# Designing a minibinder against Paenibacillus DinB

The target is the damage-inducible protein DinB from Paenibacillus, or possibly one domain of it: MIITPIFNQLNIAIQSLIHMSEQFTEEELSKCPITNKRSMMEVLIHIAVICRADYVISCEATIDEMSEFYKRNEPITLSEIRRDLSANYQYLYQVYAGYTQEELHEIKTSYWGVSYSRYEWLLEIVAHVYHHRGQLHSMLAQNVRDPLVALFQ

The starting design is a helical minibinder of 78 residues: QSVEELAIRLIRRMLRRGESLESIAERIADLAREYGDPDNIYAFSRLYSAAKKLIETDGADSPSAADALDEYLERLQQ

The site on DinB combines a hydrophobic patch (I57, I63, M66 and the loop residues Y111 and W112) with a group of histidines (H46, H128 and H132) and nearby E124. A helical stretch of the target presents D64, S67 and Y70, with E74 just beyond it, and another loop contributes N36, K37 and R38.

In the starting design, helix 2 of the binder rests A29 against target I63, and A32 and R33 against target Y111. In the following loop, binder P38 meets target W112 and E124. Helix 3 places D39 by target R38, H46 and H132, I41 on the hydrophobic patch, Y42 against target H46, Y70 and E74, S45 by target S67 and Y70, and Y48 on target I63 and D64. The binder's C-terminal backbone hydrogen bonds to target N36.

All structures and outcomes here come from computed predictions of the interface, not from measurements of affinity. Each round makes one or more swaps in the parent, the best design so far, and is judged against it.

## Helix 2 and the middle of helix 3

Round 1 swaps D to E at position 30, R to K at position 33 and R to K at position 46. Of the old residues, only R33 has a steady contact, with target Y111. The combination is predicted to be advantageous, and all three swaps pass into the new parent.

Binder K46 forms a salt bridge with target E74, K33 only grazes target W112, and E30 has no lasting partner. The binder also shifts: its A32 moves from target Y111 to W112, and its P38 settles against target H128 and H131. Binder A29 leaves target I63, and binder G36 loses a backbone hydrogen bond to target W112. The salt bridge is a plausible source of the gain, but no swap is tested separately.

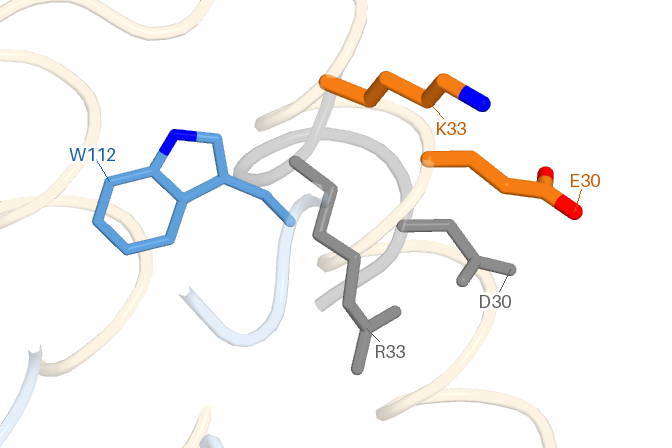
R to K at position 33 and D to E at position 30 near target W112, with the old binder laid onto the new pose, old side chains in gray, new ones in orange and target residues in blue. Only one of the repeated predictions is pictured each time, with dashes for its possible hydrogen bonds; a bond that most other predictions lack is treated as absent in the text.

Round 2 changes F to R at position 44, where the helix 3 phenylalanine lightly touches target I63. The swap is predicted to diminish binding sharply, and no reliable placement of the binder emerges. So slight a contact hardly explains the loss. The ring may support the binder's own fold, or a charge may be unwelcome beside the hydrophobic patch.

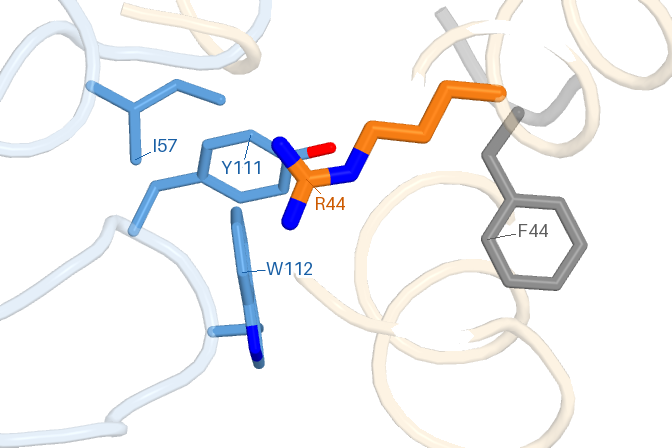
F to R at position 44, laid onto the parent's pose, with target I57, Y111 and W112.

Round 3 combines I to P at position 28, K to P at position 33 and Y to D at position 42. Binder I28 and K33 brush target I63 and W112 respectively, while Y42 lies against target H46 and Y70 and hydrogen bonds to target E74. The set is predicted to be severely damaging, leaving the docking uncertain. Prolines could break helix 2, and aspartate would replace a ring with a negative charge near target E74. Either might be enough.

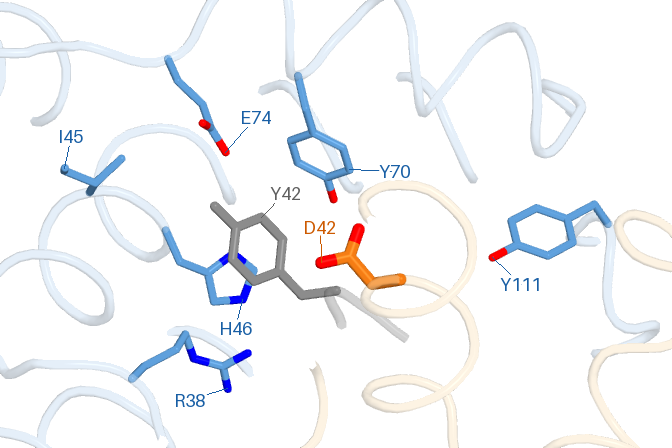
Y to D at position 42, laid onto the parent's pose, with target residues including H46, Y70 and E74.

## Helix 1 and the target's K37 loop

In round 4 the swap is E to R at position 4, a helix 1 residue in marginal contact with target K37. This charge reversal is predicted to be tolerated, with essentially no change, and the parent stays. Binder R4 finds no steady partner. The pose shifts, restoring the starting contacts of binder A29, A32 and G36 and taking P38 away from target H128 and H131. The two arrangements therefore seem about equally favorable.

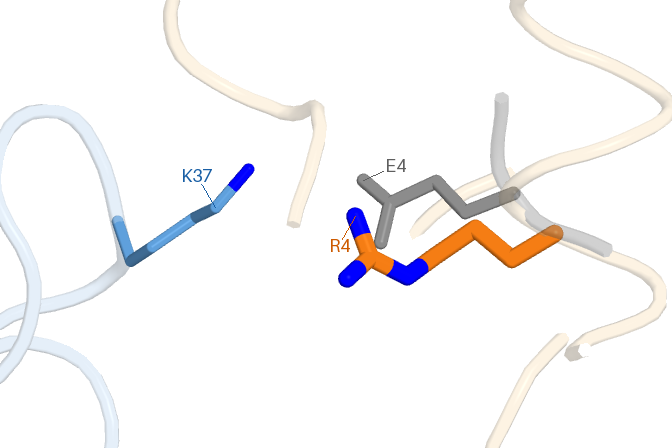
E to R at position 4, with target K37.

## Around the target's histidines

Round 5 swaps Y to G at position 42, the tyrosine that contacts target H46, Y70 and E74. It is predicted to diminish binding greatly, and the model finds no convincing complex. This single swap shows that the position matters in its own right, probably because glycine gives up both ring packing and the hydrogen bond while also loosening the helix.

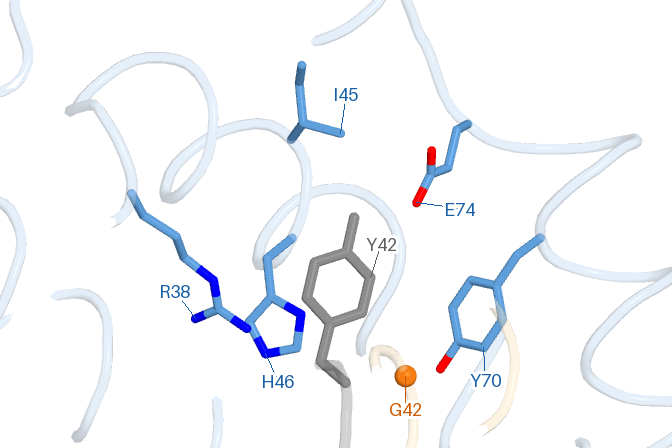
Y to G at position 42, with target R38, I45, H46, Y70 and E74.

Round 6 tries P to H at position 38, in the loop before helix 3. The parent's proline sits against target H128, H131 and H132. The swap is predicted to be damaging and is not kept.

Binder H38 lies against target W112, W121 and E124, hydrogen bonds to target Y116 and E124, and makes a backbone hydrogen bond with target H128. Elsewhere the binder gains contacts with target I63 and Y111, but its A32 leaves target W112 and its K52 loses a salt bridge to target D64. These contacts do not readily explain the decline. Proline's rigidity may be worth more than the added polar bonds.

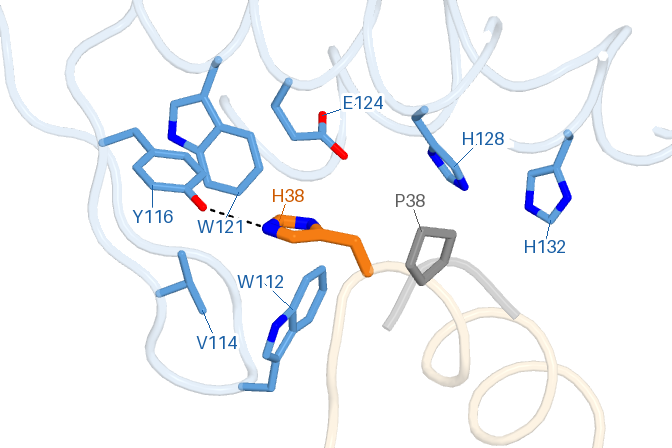
P to H at position 38, with target residues including W112, Y116, W121, E124 and H128.

Round 7 brings together P to E at position 38, S to A at position 45 and Y to W at position 48. In the parent, P38 meets the target histidines, S45 touches target Y70, and Y48 lies along target I63, D64 and S67, hydrogen bonding to D64. Together the swaps are predicted to be highly damaging, with no dependable pose. Glutamate may be repelled by target E124, and tryptophan lacks the tyrosine hydroxyl, but the effects cannot be separated.

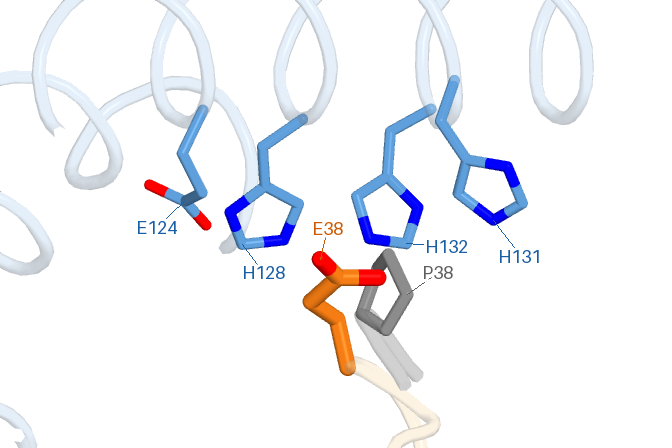
P to E at position 38, with target E124, H128, H131 and H132.

## Along the target's D64 helix and aromatic loop

Round 8 alters helix 3 with F to Q at position 44, Y to T at position 48 and S to A at position 49. Binder F44 grazes target I63, Y48 covers target I63, D64 and S67, and S49 hydrogen bonds to target S67. The trio is predicted to diminish binding steeply, and the binder's position becomes unclear. Losing aromatic surface and hydrogen bonds together is a likely cause.

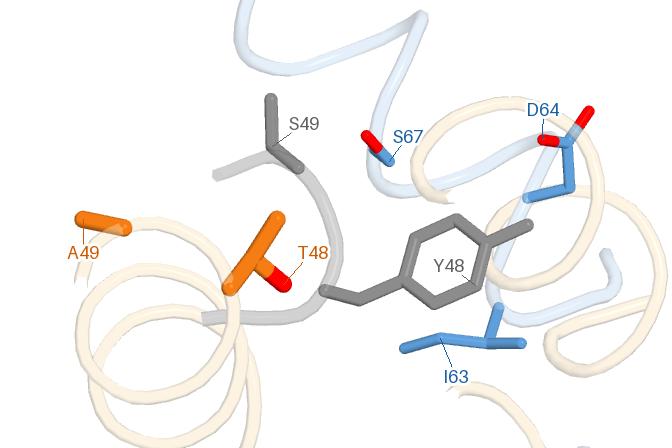
Y to T at position 48 and S to A at position 49, laid onto the parent's pose, with target I63, D64 and S67.

Round 9 makes E to F at position 5, P to R at position 38 and F to H at position 44. The parent's E5 has no regular partner, its P38 rests on the target histidines, and its F44 just reaches target I63. The result is predicted to be very damaging. There is no trustworthy complex to inspect, though positions 38 and 44 have each already proved sensitive to a single swap.

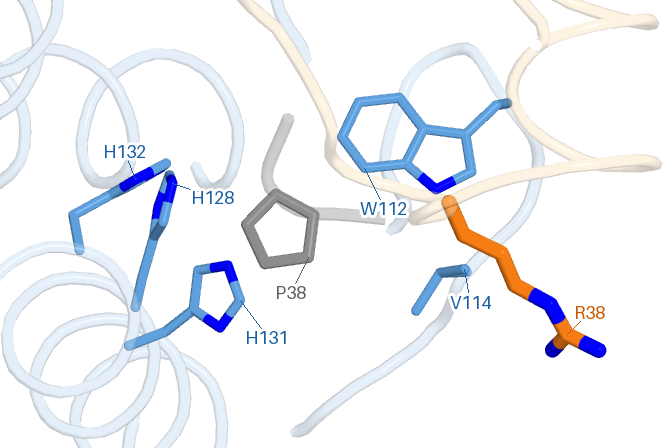
P to R at position 38, laid onto the parent's pose, with target W112, V114, H128, H131 and H132.

Round 10 joins E to R at position 4 with A to E at position 32 and K to I at position 52. Binder E4 skims target K37, A32 sits against target W112, and K52 forms salt bridges with target D64 and E68. These swaps are predicted to diminish binding heavily, and no clear docking remains. The position 4 swap is neutral alone, so suspicion falls on the charge beside target W112, the lost salt bridges, or both.

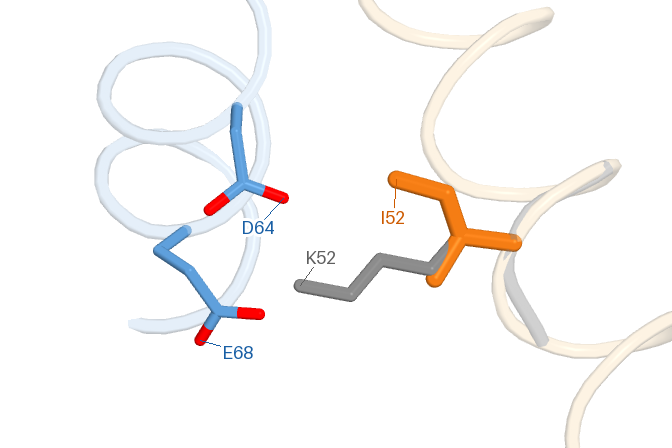
K to I at position 52, laid onto the parent's pose, with target D64 and E68.

Round 11 changes only A to I at position 32, where helix 2 meets target W112. It is predicted to be strongly damaging, and the binder has no settled placement. Isoleucine is hydrophobic too, so size and branching are the likelier problems. Alanine may allow a close approach that larger side chains block.

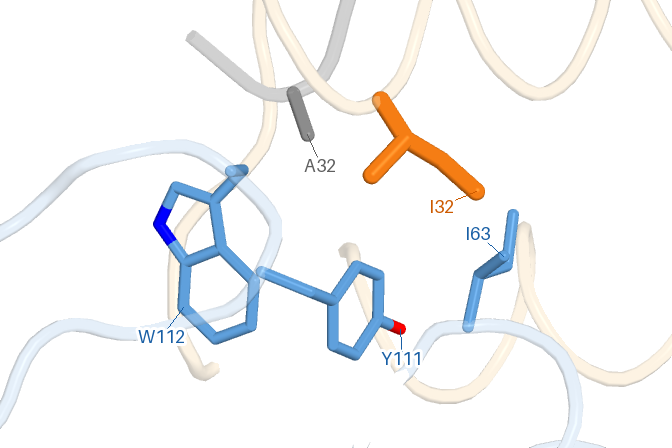
A to I at position 32, with target I63, Y111 and W112.

In round 12 the swaps are A to F at position 32, P to N at position 38 and S to Y at position 45. The old residues touch target W112, the histidines and Y70, respectively. This set is predicted to diminish binding drastically, without a credible pose. Large rings in place of small side chains may crowd the interface, and the loop also loses its proline.

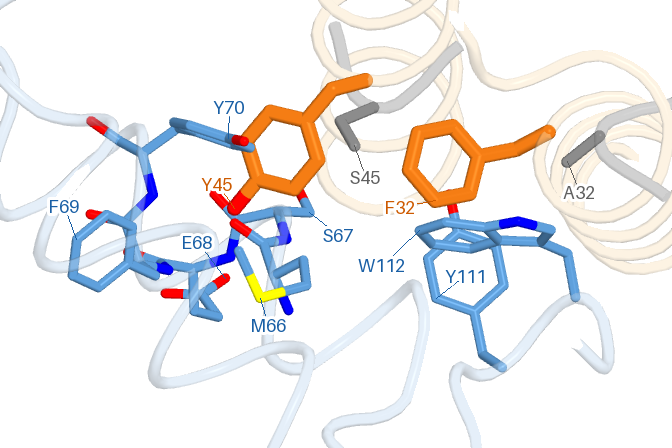
S to Y at position 45 and A to F at position 32, laid onto the parent's pose, with target residues including M66, S67, Y70, Y111 and W112.

Round 13 tests A to Y at position 32, F to Y at position 44 and Y to N at position 48. Binder A32 contacts target W112, F44 brushes target I63, and Y48 spans target I63, D64 and S67. The combination is predicted to be severely damaging, and its docking is unresolved. Excess bulk at position 32 and lost reach at position 48 are both plausible reasons.

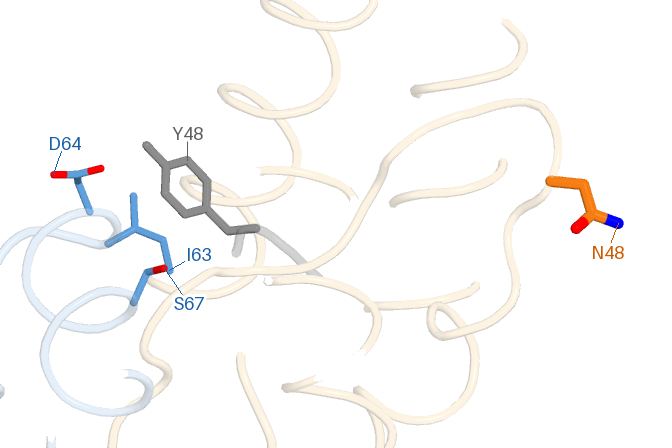
Y to N at position 48, laid onto the parent's pose, with target I63, D64 and S67.

## Helix 3 and the hydrophobic patch

Round 14 swaps I to P at position 41, F to I at position 44 and Q to H at position 77. The parent's I41 leans on target W112, while F44 and Q77 make only glancing contact with target I63 and N36, respectively. The swaps are predicted to diminish binding greatly, and no firm pose results. Proline could distort the start of helix 3, though the other swaps may contribute.

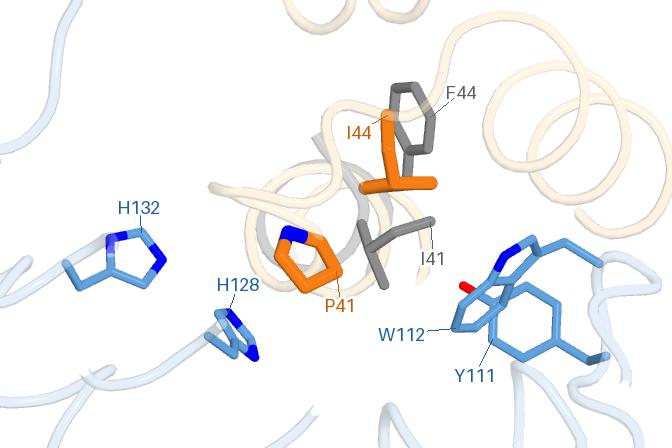
I to P at position 41 and F to I at position 44, laid onto the parent's pose, with target Y111, W112, H128 and H132.

Round 15 makes the single swap Y to S at position 48, whose ring lies over target I63, D64 and S67. It is predicted to be highly damaging, leaving no reliable complex. Serine keeps a hydroxyl, but is probably too short to reproduce either the packing or the hydrogen bond to target D64.

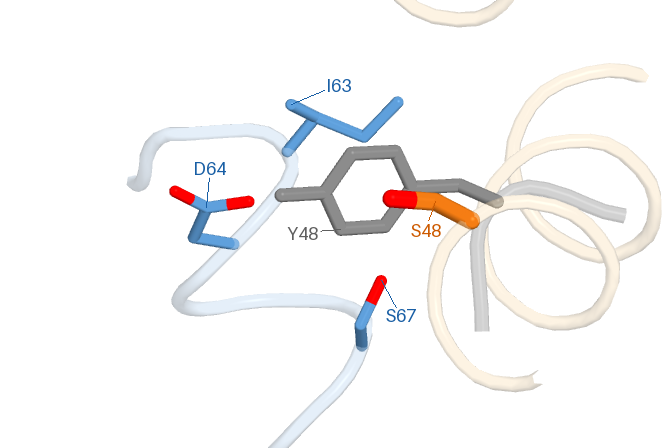
Y to S at position 48, with target I63, D64 and S67.

Round 16 makes the single swap I to F at position 41, where the isoleucine touches target W112. It is predicted to boost binding greatly, and this variant becomes the parent.

Binder F41 reaches target I57, I63, M66, Y111 and W112. As the pose shifts, binder E5 gains a salt bridge to target K37, A29 gains a backbone hydrogen bond to target Y111, and A32 moves from target W112 to Y111. Binder P38 leaves target H128 and H131. The larger ring likely fills a hydrophobic hollow that isoleucine only partly occupies.

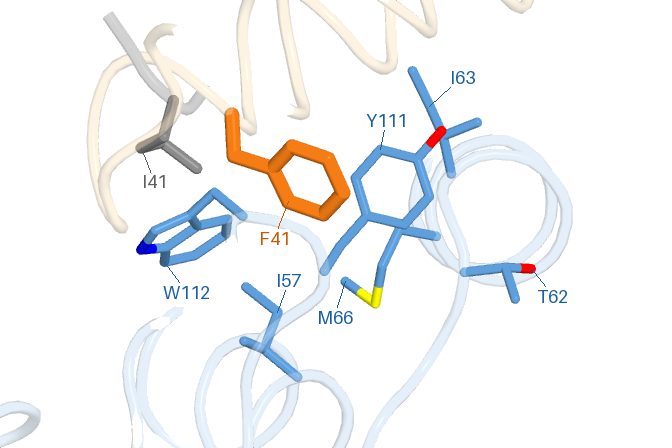
I to F at position 41, with target I57, T62, I63, M66, Y111 and W112.

## The flanks of helix 3

Round 17 changes D to Y at position 58, a residue at the far end of helix 3 with no steady target contact. The swap is predicted to be tolerated, making no real difference, and is not carried forward. Binder Y58 also lacks a partner, which probably explains the result. Binder D39 gains a hydrogen bond to target H46 without evident benefit.

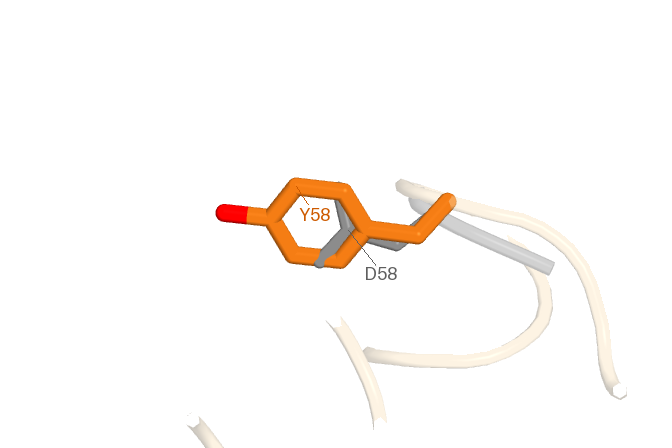
D to Y at position 58, with no target residue close enough to draw.

Round 18 combines D to E at position 37, P to G at position 38 and L to R at position 76. In this parent P38 rests on target W112 and E124, while D37 and L76 barely reach target W112 and N36, respectively. The set is predicted to be very damaging and gives no well-defined complex. Glycine may make the loop too flexible, although its effect is not isolated.

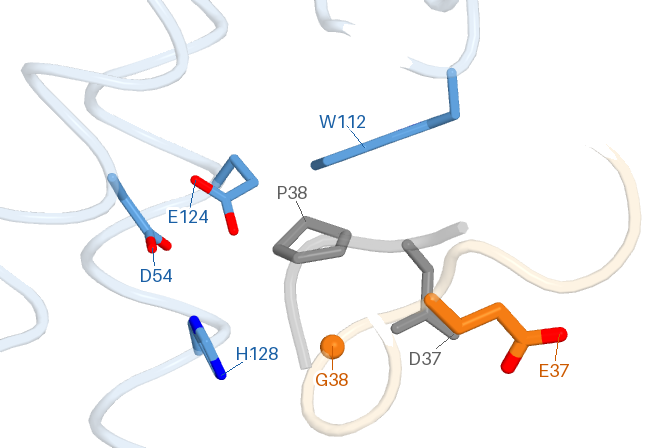
P to G at position 38 and D to E at position 37, laid onto the parent's pose, with target D54, W112, E124 and H128.

## The whole interface

The best design overall is the one from round 16: QSVEELAIRLIRRMLRRGESLESIAERIAELAKEYGDPDNFYAFSKLYSAAKKLIETDGADSPSAADALDEYLERLQQ

It carries D to E at position 30, R to K at positions 33 and 46, and I to F at position 41. Together these are predicted to boost binding far above that of the starting design, and the interface is modelled with confidence.

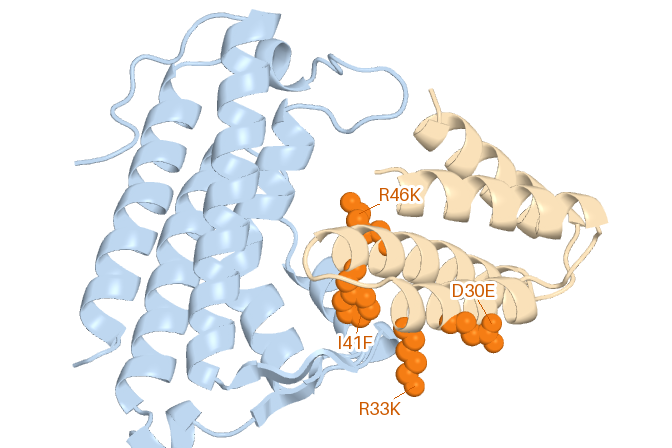
The final complex, with the target in pale blue, the binder in pale orange and side chains that differ from the start as orange spheres.

The predictions favor a binder that presents aromatic side chains along helix 3. Its F41 fills the target's hydrophobic patch, while Y42 and Y48 combine ring packing with hydrogen bonds to target E74 and D64, respectively. They also favor keeping a small alanine at binder position 32, a rigid proline at 38 and phenylalanine at 44, although the last makes little direct contact.

Around this core, the modelled binder pairs K46 with target E74, E5 with target K37 and D39 with target H132, and fits a small S45 against target M66, S67 and Y70. The individual worth of these contacts is untested. The predictions argue against shrinking either interface tyrosine, adding bulk at position 32, and replacing binder P38 or F44. Prolines within the helices also look risky, though they appear only in combined swaps. The swaps tried alone at peripheral positions 4 and 58 offer no predicted gain.